Client: The target is a type II toxin-antitoxin system RelE/ParE family toxin from Flavobacteriaceae: MEINFTTSANISFEDEIEFILRKWNLDEVEKFMNLVDDFVNNLSKNPYLGKKSNKRAIRVFVISKQTTVIYKVFDDINRIDVLYFWNNKRNPKDLKKYII

The starting nanobody, numbered sequentially along its chain, is: QVQLQESGGGLVQPGGSLRLSCAASGSLSSFPLLGWYRQPPGKQREWVATINLKDITRYADSVKGRFAISRDNAKNTVYLQMNDLKPEDTAVYYCNAIGPRQMSWGQGTQVTVSS

In silico complex, binder last:
Amino acid sequence: MEINFTTSANISFEDEIEFILRKWNLDEVEKFMNLVDDFVNNLSKNPYLGKKSNKRAIRVFVISKQTTVIYKVFDDINRIDVLYFWNNKRNPKDLKKYII
Amino acid sequence: QVQLQESGGGLVQPGGSLRLSCAASGSLSSFPLLGWYRQPPGKQREWVATINLKDITRYADSVKGRFAISRDNAKNTVYLQMNDLKPEDTAVYYCNAIGPRQMSWGQGTQVTVSS
């Protein structure tokens, strides 16, 4: 199944990388990239890997203690859109706009 | 896979300037984060500067105010303007492109600051 990263996903992804660079180092960026790669590979094989949300076709999957991925499945065109890389330390109220 | 190639390194005296370029074989607009890193002699590779999709720049404390990162998406090129160079800036400089699908490194360009 084809996986696409939206503009919002790319922006939130850069925020996660910049956080890691500022707080830790380049080695931790590489570890995070491995987690993202593992998620993308598993998601392509099993689009329903994540938990259902209240929004139609929107699912969430925790890739680490710090990051949750929000994505949408388009079964009819065999496509998955990754919508957002959510930082789990953020206010959960802000998450509602992506899943409700 | 995007290939990255740095250029513009060389030997320069303290207080001098250099401009590094990083040419990409394809579009850089799909990479949310572009940056420069350096490896001083006998040390680990360290972060220097990043520029994001919104052209917001960030710098390591050791280079802030002296270095400037920029990009030209039409030319698929990232730049590092280095001013007021110091001996501690001596390193191999690498450009890097980071996206959710991959991270790409250049081969590096040597910068030597010596009196």

Consultant: Every structure and every effect on binding here is a computational prediction, not a measurement.

Client: Does binding survive L33Y/R101F intact? The binder's L33, in CDR1, rests on target I17 and E18, while its R101, in CDR3, hydrogen-bonds to the target's I3 backbone and lies against F5.

Consultant: No, predicted binding weakens sharply. The complex has no reliable placement, so there are no new contacts to interpret. Phenylalanine cannot make the arginine's hydrogen bond and tyrosine may crowd the helix, but either could be responsible.

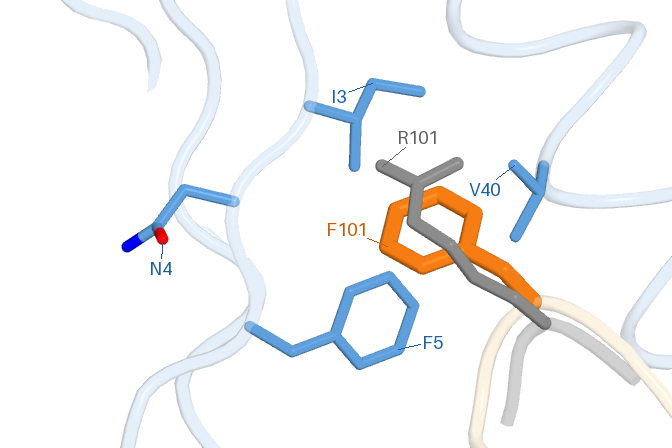
R101F beside target I3, N4, F5 and V40, with the old side chain gray, the new one orange and target residues blue. Only one of the repeated predictions is pictured each time, with dashes for its possible hydrogen bonds; a bond that most other predictions lack is treated as absent in the text.

Client: Suppose someone swaps in L33G/P100D, replacing that same leucine and the CDR3 proline that sits against target F5, F13 and F85. Is that an upgrade?

Consultant: No, a large predicted downgrade, again without a dependable pose. Glycine removes a hydrophobic side chain and aspartate would bring charge to an aromatic patch, both plausible costs.

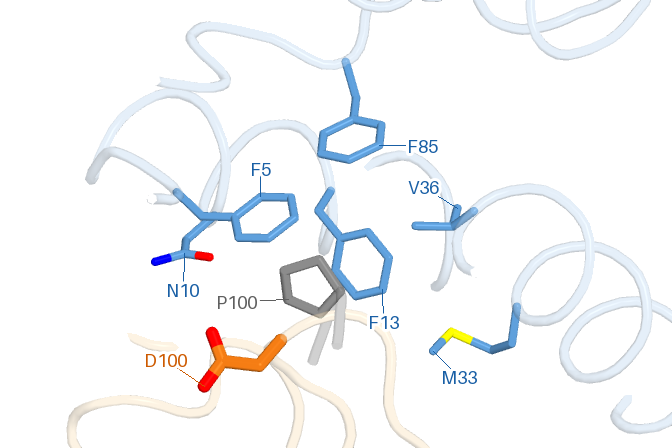
P100D laid onto the earlier design's pose, near target F5, F13 and F85.

Client: What happens to binding with L53T/K54R? In CDR2, L53 only grazes target N10 and E14, and K54 grazes target I11.

Consultant: Binding probably improves, and this candidate becomes the current lead. T53 hydrogen-bonds to target E14 through both side chain and backbone. R54 lies along target I11 and forms salt bridges with E14 and D15. Matching this acidic stretch apparently outweighs losses elsewhere, including binder N52's hydrogen bond to target E14.

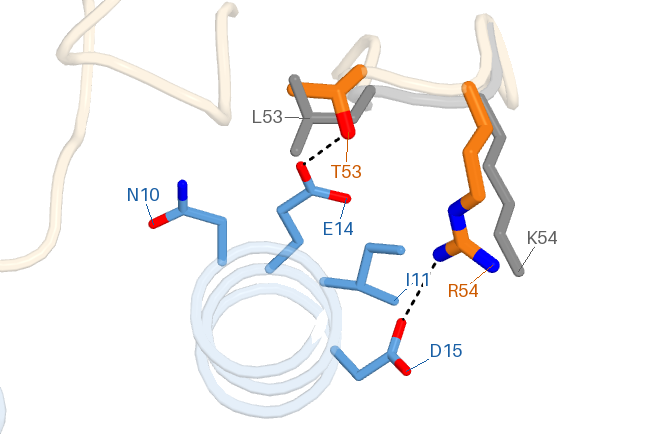
L53T/K54R with target N10, I11, E14 and D15.

Client: Does the current lead's binding survive N52Y/M103A? N52 in CDR2 leans on target E14, and M103 in CDR3 skims target V29, E30 and M33.

Consultant: No, it is predicted to weaken greatly. Y52 reaches target E14 and E18, but binder R54 loses its salt bridge to E14, and A103 only brushes target M33. The ring may disturb the polar fit, though the shortened methionine could also matter.

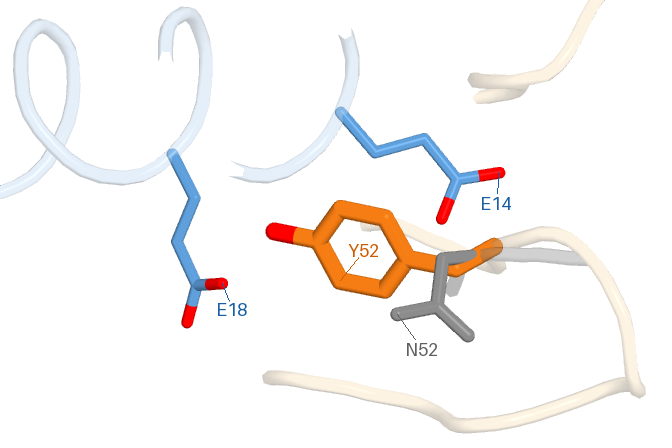
N52Y with target E14 and E18.

Client: Would L33G/N52Y be an upgrade? The binder gives up leucine against target I17 and E18, and asparagine against E14.

Consultant: No, a steep downgrade in the prediction. G33 makes no lasting contact and Y52 hardly reaches target E14. Binder P100 regains target F85, but that seems poor compensation for a looser hold on the helix.

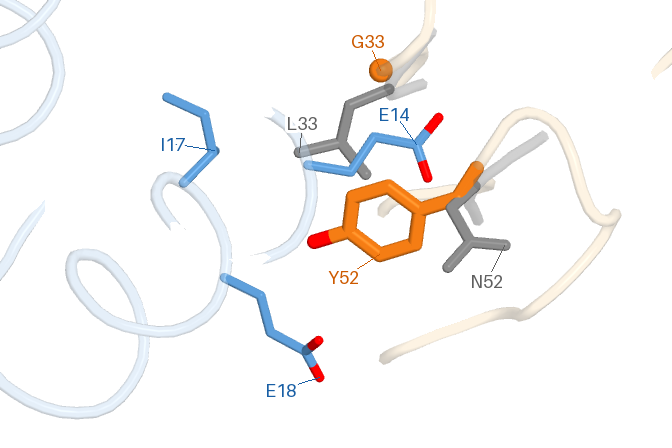
L33G/N52Y with target E14, I17 and E18.

Client: What happens when the binder carries L33Y/G99S? L33 covers target I17 and E18, while G99 in CDR3 just skirts F13 and M33.

Consultant: Binding probably deteriorates. Y33 keeps the leucine's partners and adds target L21, which binder W47 loses, while S99 stays marginal. Several contacts return elsewhere, so the contacts do not readily explain the decline.

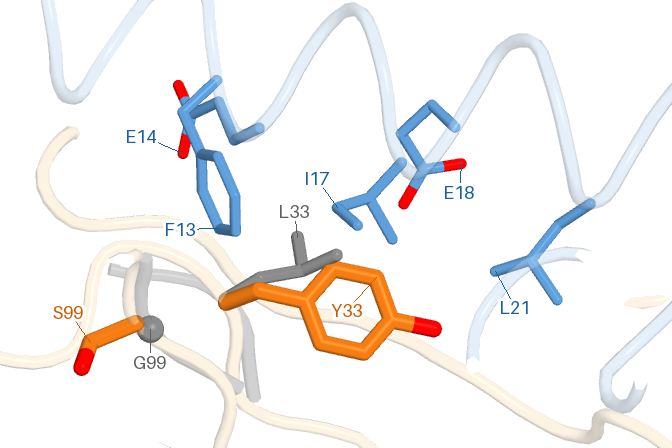
L33Y/G99S with target F13, E14, I17, E18 and L21.

Client: Does binding hold up under N52Y/I98P? N52 meets target E14, and I98 in CDR3 nestles among target F13, I17 and M33.

Consultant: No, predicted binding falls drastically, with no trustworthy pose. Proline could distort the loop and underfill that hydrophobic patch, but Y52 also appears in other poor candidates, so the blame is uncertain.

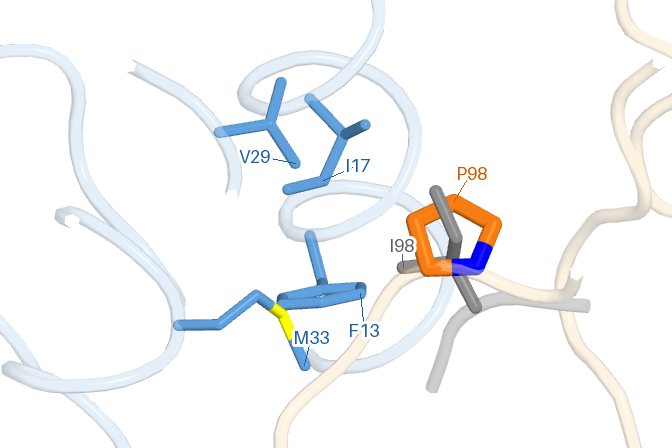
I98P laid onto the earlier design's pose, near target F13, I17, V29 and M33.

Client: Suppose we take L33V/R58N. L33 touches target I17 and E18, and R58 in CDR2 forms a salt bridge with target E18 while sitting near the positive R22. An upgrade?

Consultant: Yes, a predicted upgrade, and it becomes the current lead. V33 rests on target E14 and I17, N58 only grazes E18 and R22, and binder N52 now hydrogen-bonds to target E14 and E18. Relief of charge repulsion and a closer fit around the smaller valine may together outweigh the lost salt bridge.

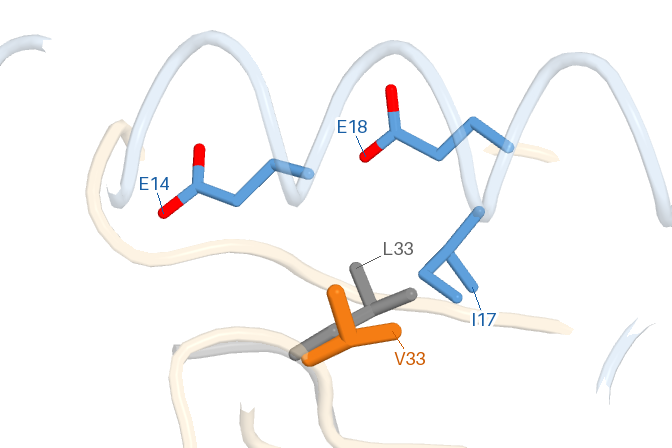
L33V with target E14, I17 and E18.

Client: What does P32L/V33P do to binding? In CDR1, P32 lies against target N10, F13 and E14, and V33 against E14 and I17.

Consultant: It probably deteriorates. L32 finds no stable partner, P33 keeps only target E14, and binder N52 loses its hydrogen bond to that glutamate. Moving the proline may reshape the loop so that it sits poorly on the helix.

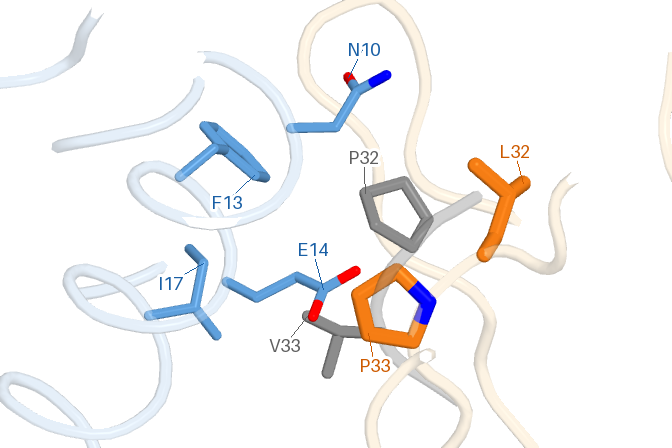
P32L/V33P with target N10, F13, E14 and I17.

Client: Does binding survive V33K/R54W? V33 touches target E14 and I17, while R54 rests on target I11 and pairs with E14 and D15.

Consultant: No, it is expected to weaken severely, and no convincing pose emerges. Tryptophan cannot form those salt bridges, and lysine may be too long and polar beside target I17, even with glutamates nearby.

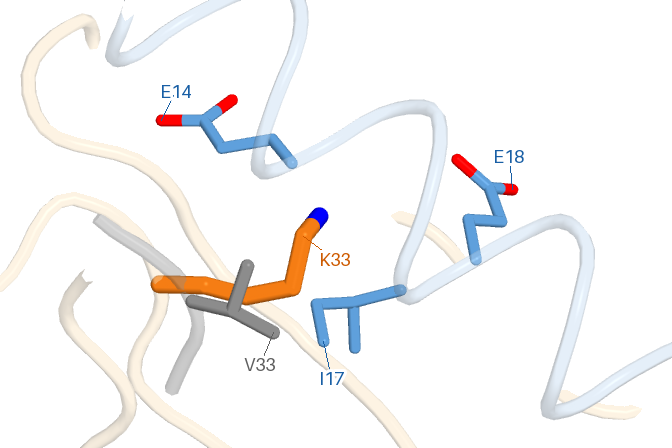
V33K with target E14, I17 and E18.

Client: Is G99R/R101K an upgrade? G99 has only glancing contact with target F13 and M33, and R101 holds the target's I3 backbone and lies on F5.

Consultant: No, more of a wash in the prediction, so the current lead stays. R99 remains peripheral, and K101 trades the arginine's contacts for target V40. Binder P100 and M103 gain packing, perhaps offsetting losses here and in CDR2. The hydrogen bond to target I3 appears dispensable in this setting.

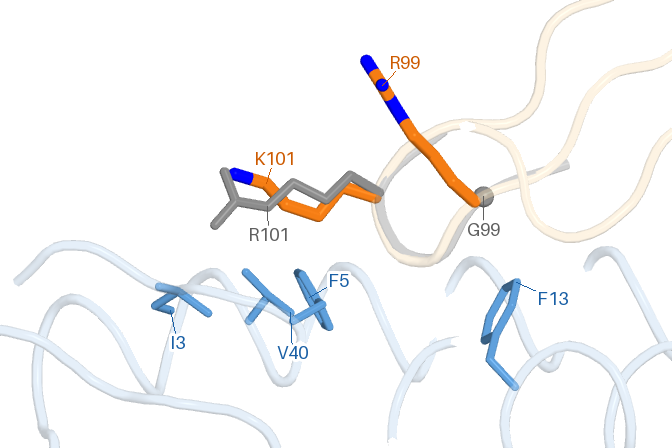
G99R/R101K with target I3, F5, F13 and V40.

Client: What happens with N52W/I98L? N52 hydrogen-bonds to target E14 and E18, and I98 fits against target F13, I17 and M33.

Consultant: Binding probably deteriorates badly, with no credible pose. Tryptophan is likely too bulky for the asparagine's polar niche. Leucine is the milder replacement, but nothing here tests it alone.

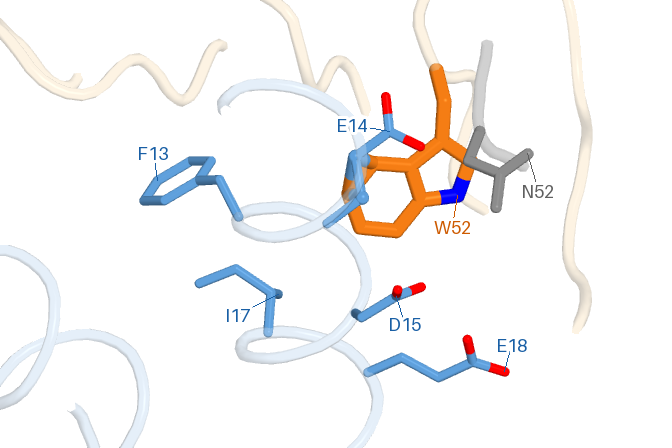
N52W with target F13, E14, D15, I17 and E18.

Client: Does binding come through T53I/R101E intact? T53 hydrogen-bonds to target E14 by side chain and backbone, and R101 engages target I3 and F5.

Consultant: No, modelled binding weakens. I53 keeps the backbone bond and packing but has no hydroxyl to offer target E14. E101 stays on target F5 without bonding to I3. Since lysine also gives up that bond in a neutral candidate, the missing hydroxyl or the reversed charge seems the likelier cost.

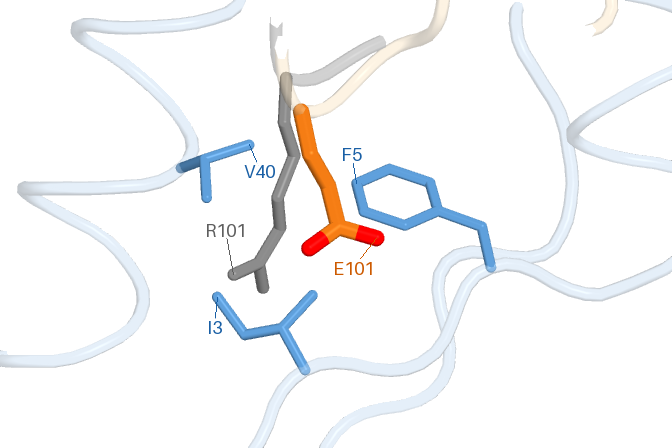
R101E with target I3, F5 and V40.

Client: Suppose someone swaps in R54L/I98M. R54 engages target I11, E14 and D15, and I98 sits among F13, I17 and M33. Is that an upgrade?

Consultant: No, a predicted downgrade. M98 keeps the isoleucine's partners and adds target V29, but L54 makes no steady contact, and the binder's N52 and T53 lose hydrogen bonds. That suggests the trouble lies in losing CDR2's charged anchor.

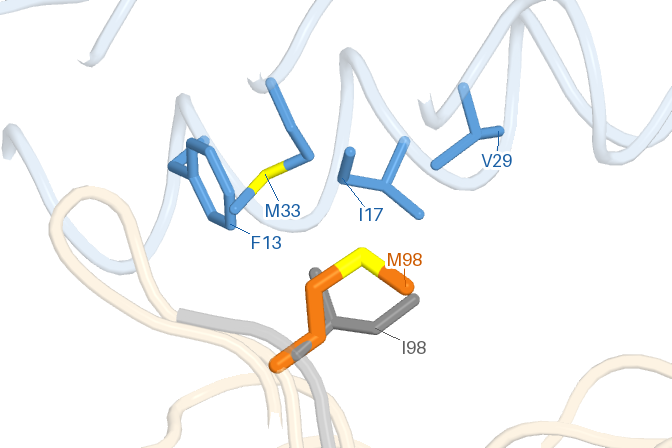
I98M with target F13, I17, V29 and M33.

Client: How does binding respond to P32T/N58Q? P32 touches target N10, F13 and E14, while N58 is at the fringe of E18 and R22.

Consultant: It probably stays level, leaving the current lead in place. T32 keeps target N10 and E14 but loses F13. The longer, neutral Q58 rests on target E18 and hydrogen-bonds to R22. Gain and loss may cancel, or both may be minor.

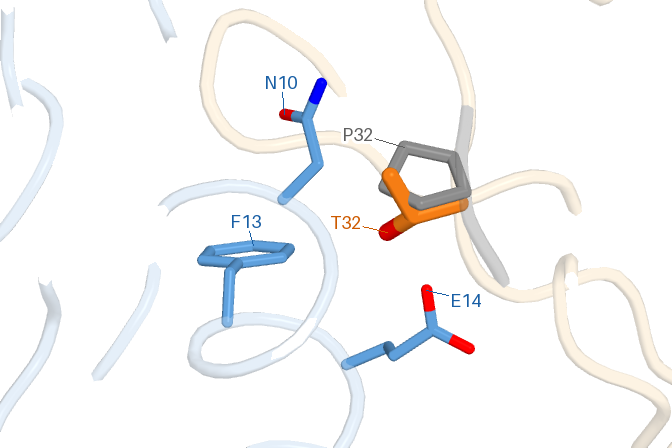
P32T with target N10, F13 and E14.

Client: Does binding survive T53R/I98F? T53 is hydrogen-bonded to target E14, and I98 contacts target F13, I17 and M33.

Consultant: No, it is predicted to weaken greatly. R53 lies against target N10 instead of pairing with E14, so a positive charge does not guarantee a salt bridge. F98 touches target V29 and M33 but loses F13 and I17, perhaps because its ring cannot fit the isoleucine's space.

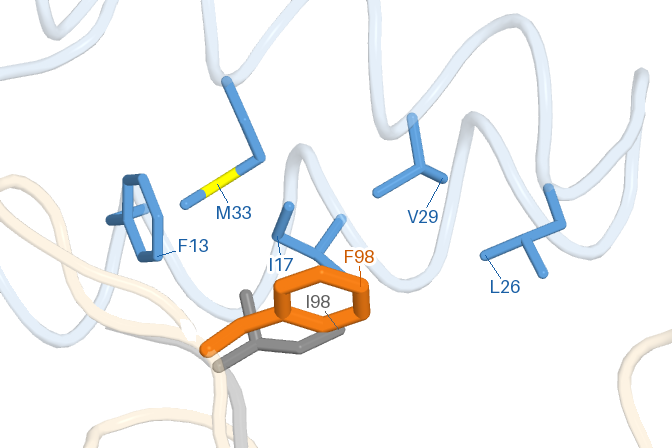
I98F with target F13, I17, L26, V29 and M33.

Client: Would R54N/P100R be an upgrade? R54 reaches target I11, E14 and D15, and P100 sits on target F5 and F13.

Consultant: No, a major downgrade by prediction. N54 merely brushes target I11, with the salt bridges gone. R100 keeps target F5 and hydrogen-bonds to N10, but leaves F13. Losing charge pairing and aromatic packing together probably outweighs that new bond.

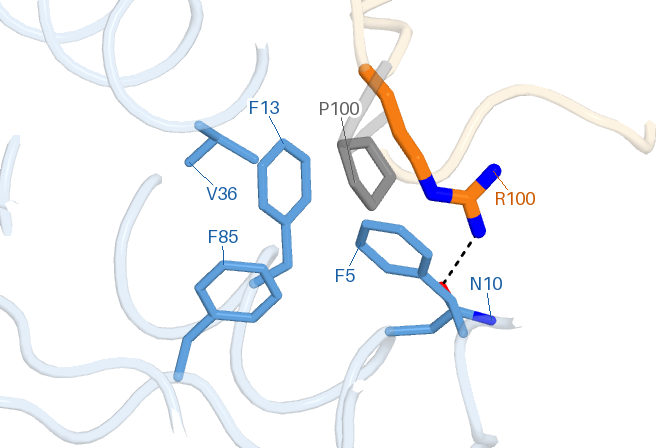
P100R with target F5, N10, F13, V36 and F85.

Client: What happens when the binder carries P32N/G99N? P32 lies against target N10, F13 and E14, and G99 hardly meets F13 and M33.

Consultant: Binding probably improves, and both replacements are kept. N32 still rests on target F13 and E14, and adds hydrogen bonds to E14 and to N10's side chain and backbone, which proline cannot donate. N99 stays marginal, while binder M103 settles onto target E30 and M33. The contacts point to N32, although N99 may help shape its loop.

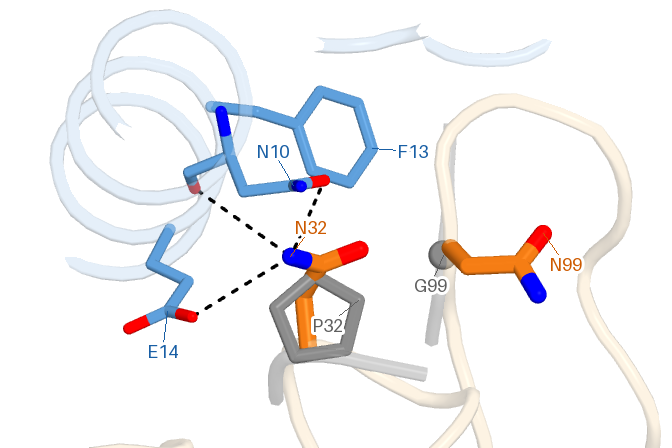
P32N/G99N with target N10, F13 and E14.

Client: Which design is best overall?

Consultant: That one, combining L53T/K54R, L33V/R58N and P32N/G99N. Its modelled interface is confident, and it is predicted to bind far better than the starting design. Its sequence is: QVQLQESGGGLVQPGGSLRLSCAASGSLSSFNVLGWYRQPPGKQREWVATINTRDITNYADSVKGRFAISRDNAKNTVYLQMNDLKPEDTAVYYCNAINPRQMSWGQGTQVTVSS

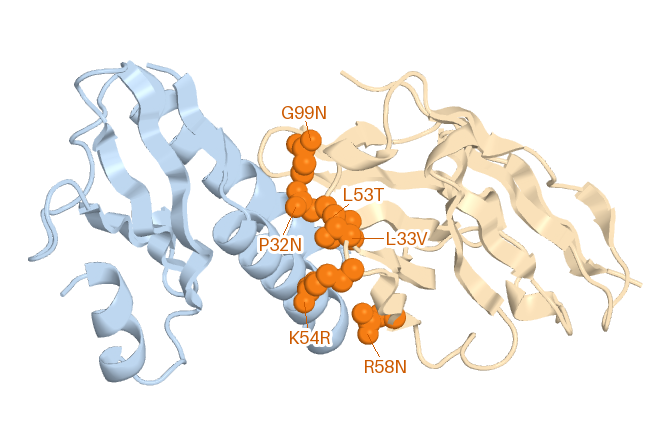
The whole final complex, with the target pale blue, the binder pale orange and side chains that differ from the start as orange spheres.

Client: So what does this target want from a binder?

Consultant: The predictions favor compact polar side chains around target N10, E14 and E18, supplied by binder N32, N52 and T53, with arginine at 54 pairing with target E14 and D15. They favor a small hydrophobic residue at binder 33 against target I17, and a neutral amide at 58 near target R22.

The hydrophobic side of the interface has binder I98 against target F13, I17 and M33, P100 against F5 and F13, and M103 against V29, E30 and M33. The binder's framework residues Y37, R45 and W105 cover target L26, and W47 covers L21 and R22, though none is varied. Binder position 99 seems tolerant, and 101 accepts lysine in one pairing.

The predictions disfavor aromatics at binder 52, glycine or long, bulky residues at 33, losing the positive charge at 54, replacing I98, and charge at 100. Because every replacement comes paired with another, these preferences are inferences rather than isolated effects.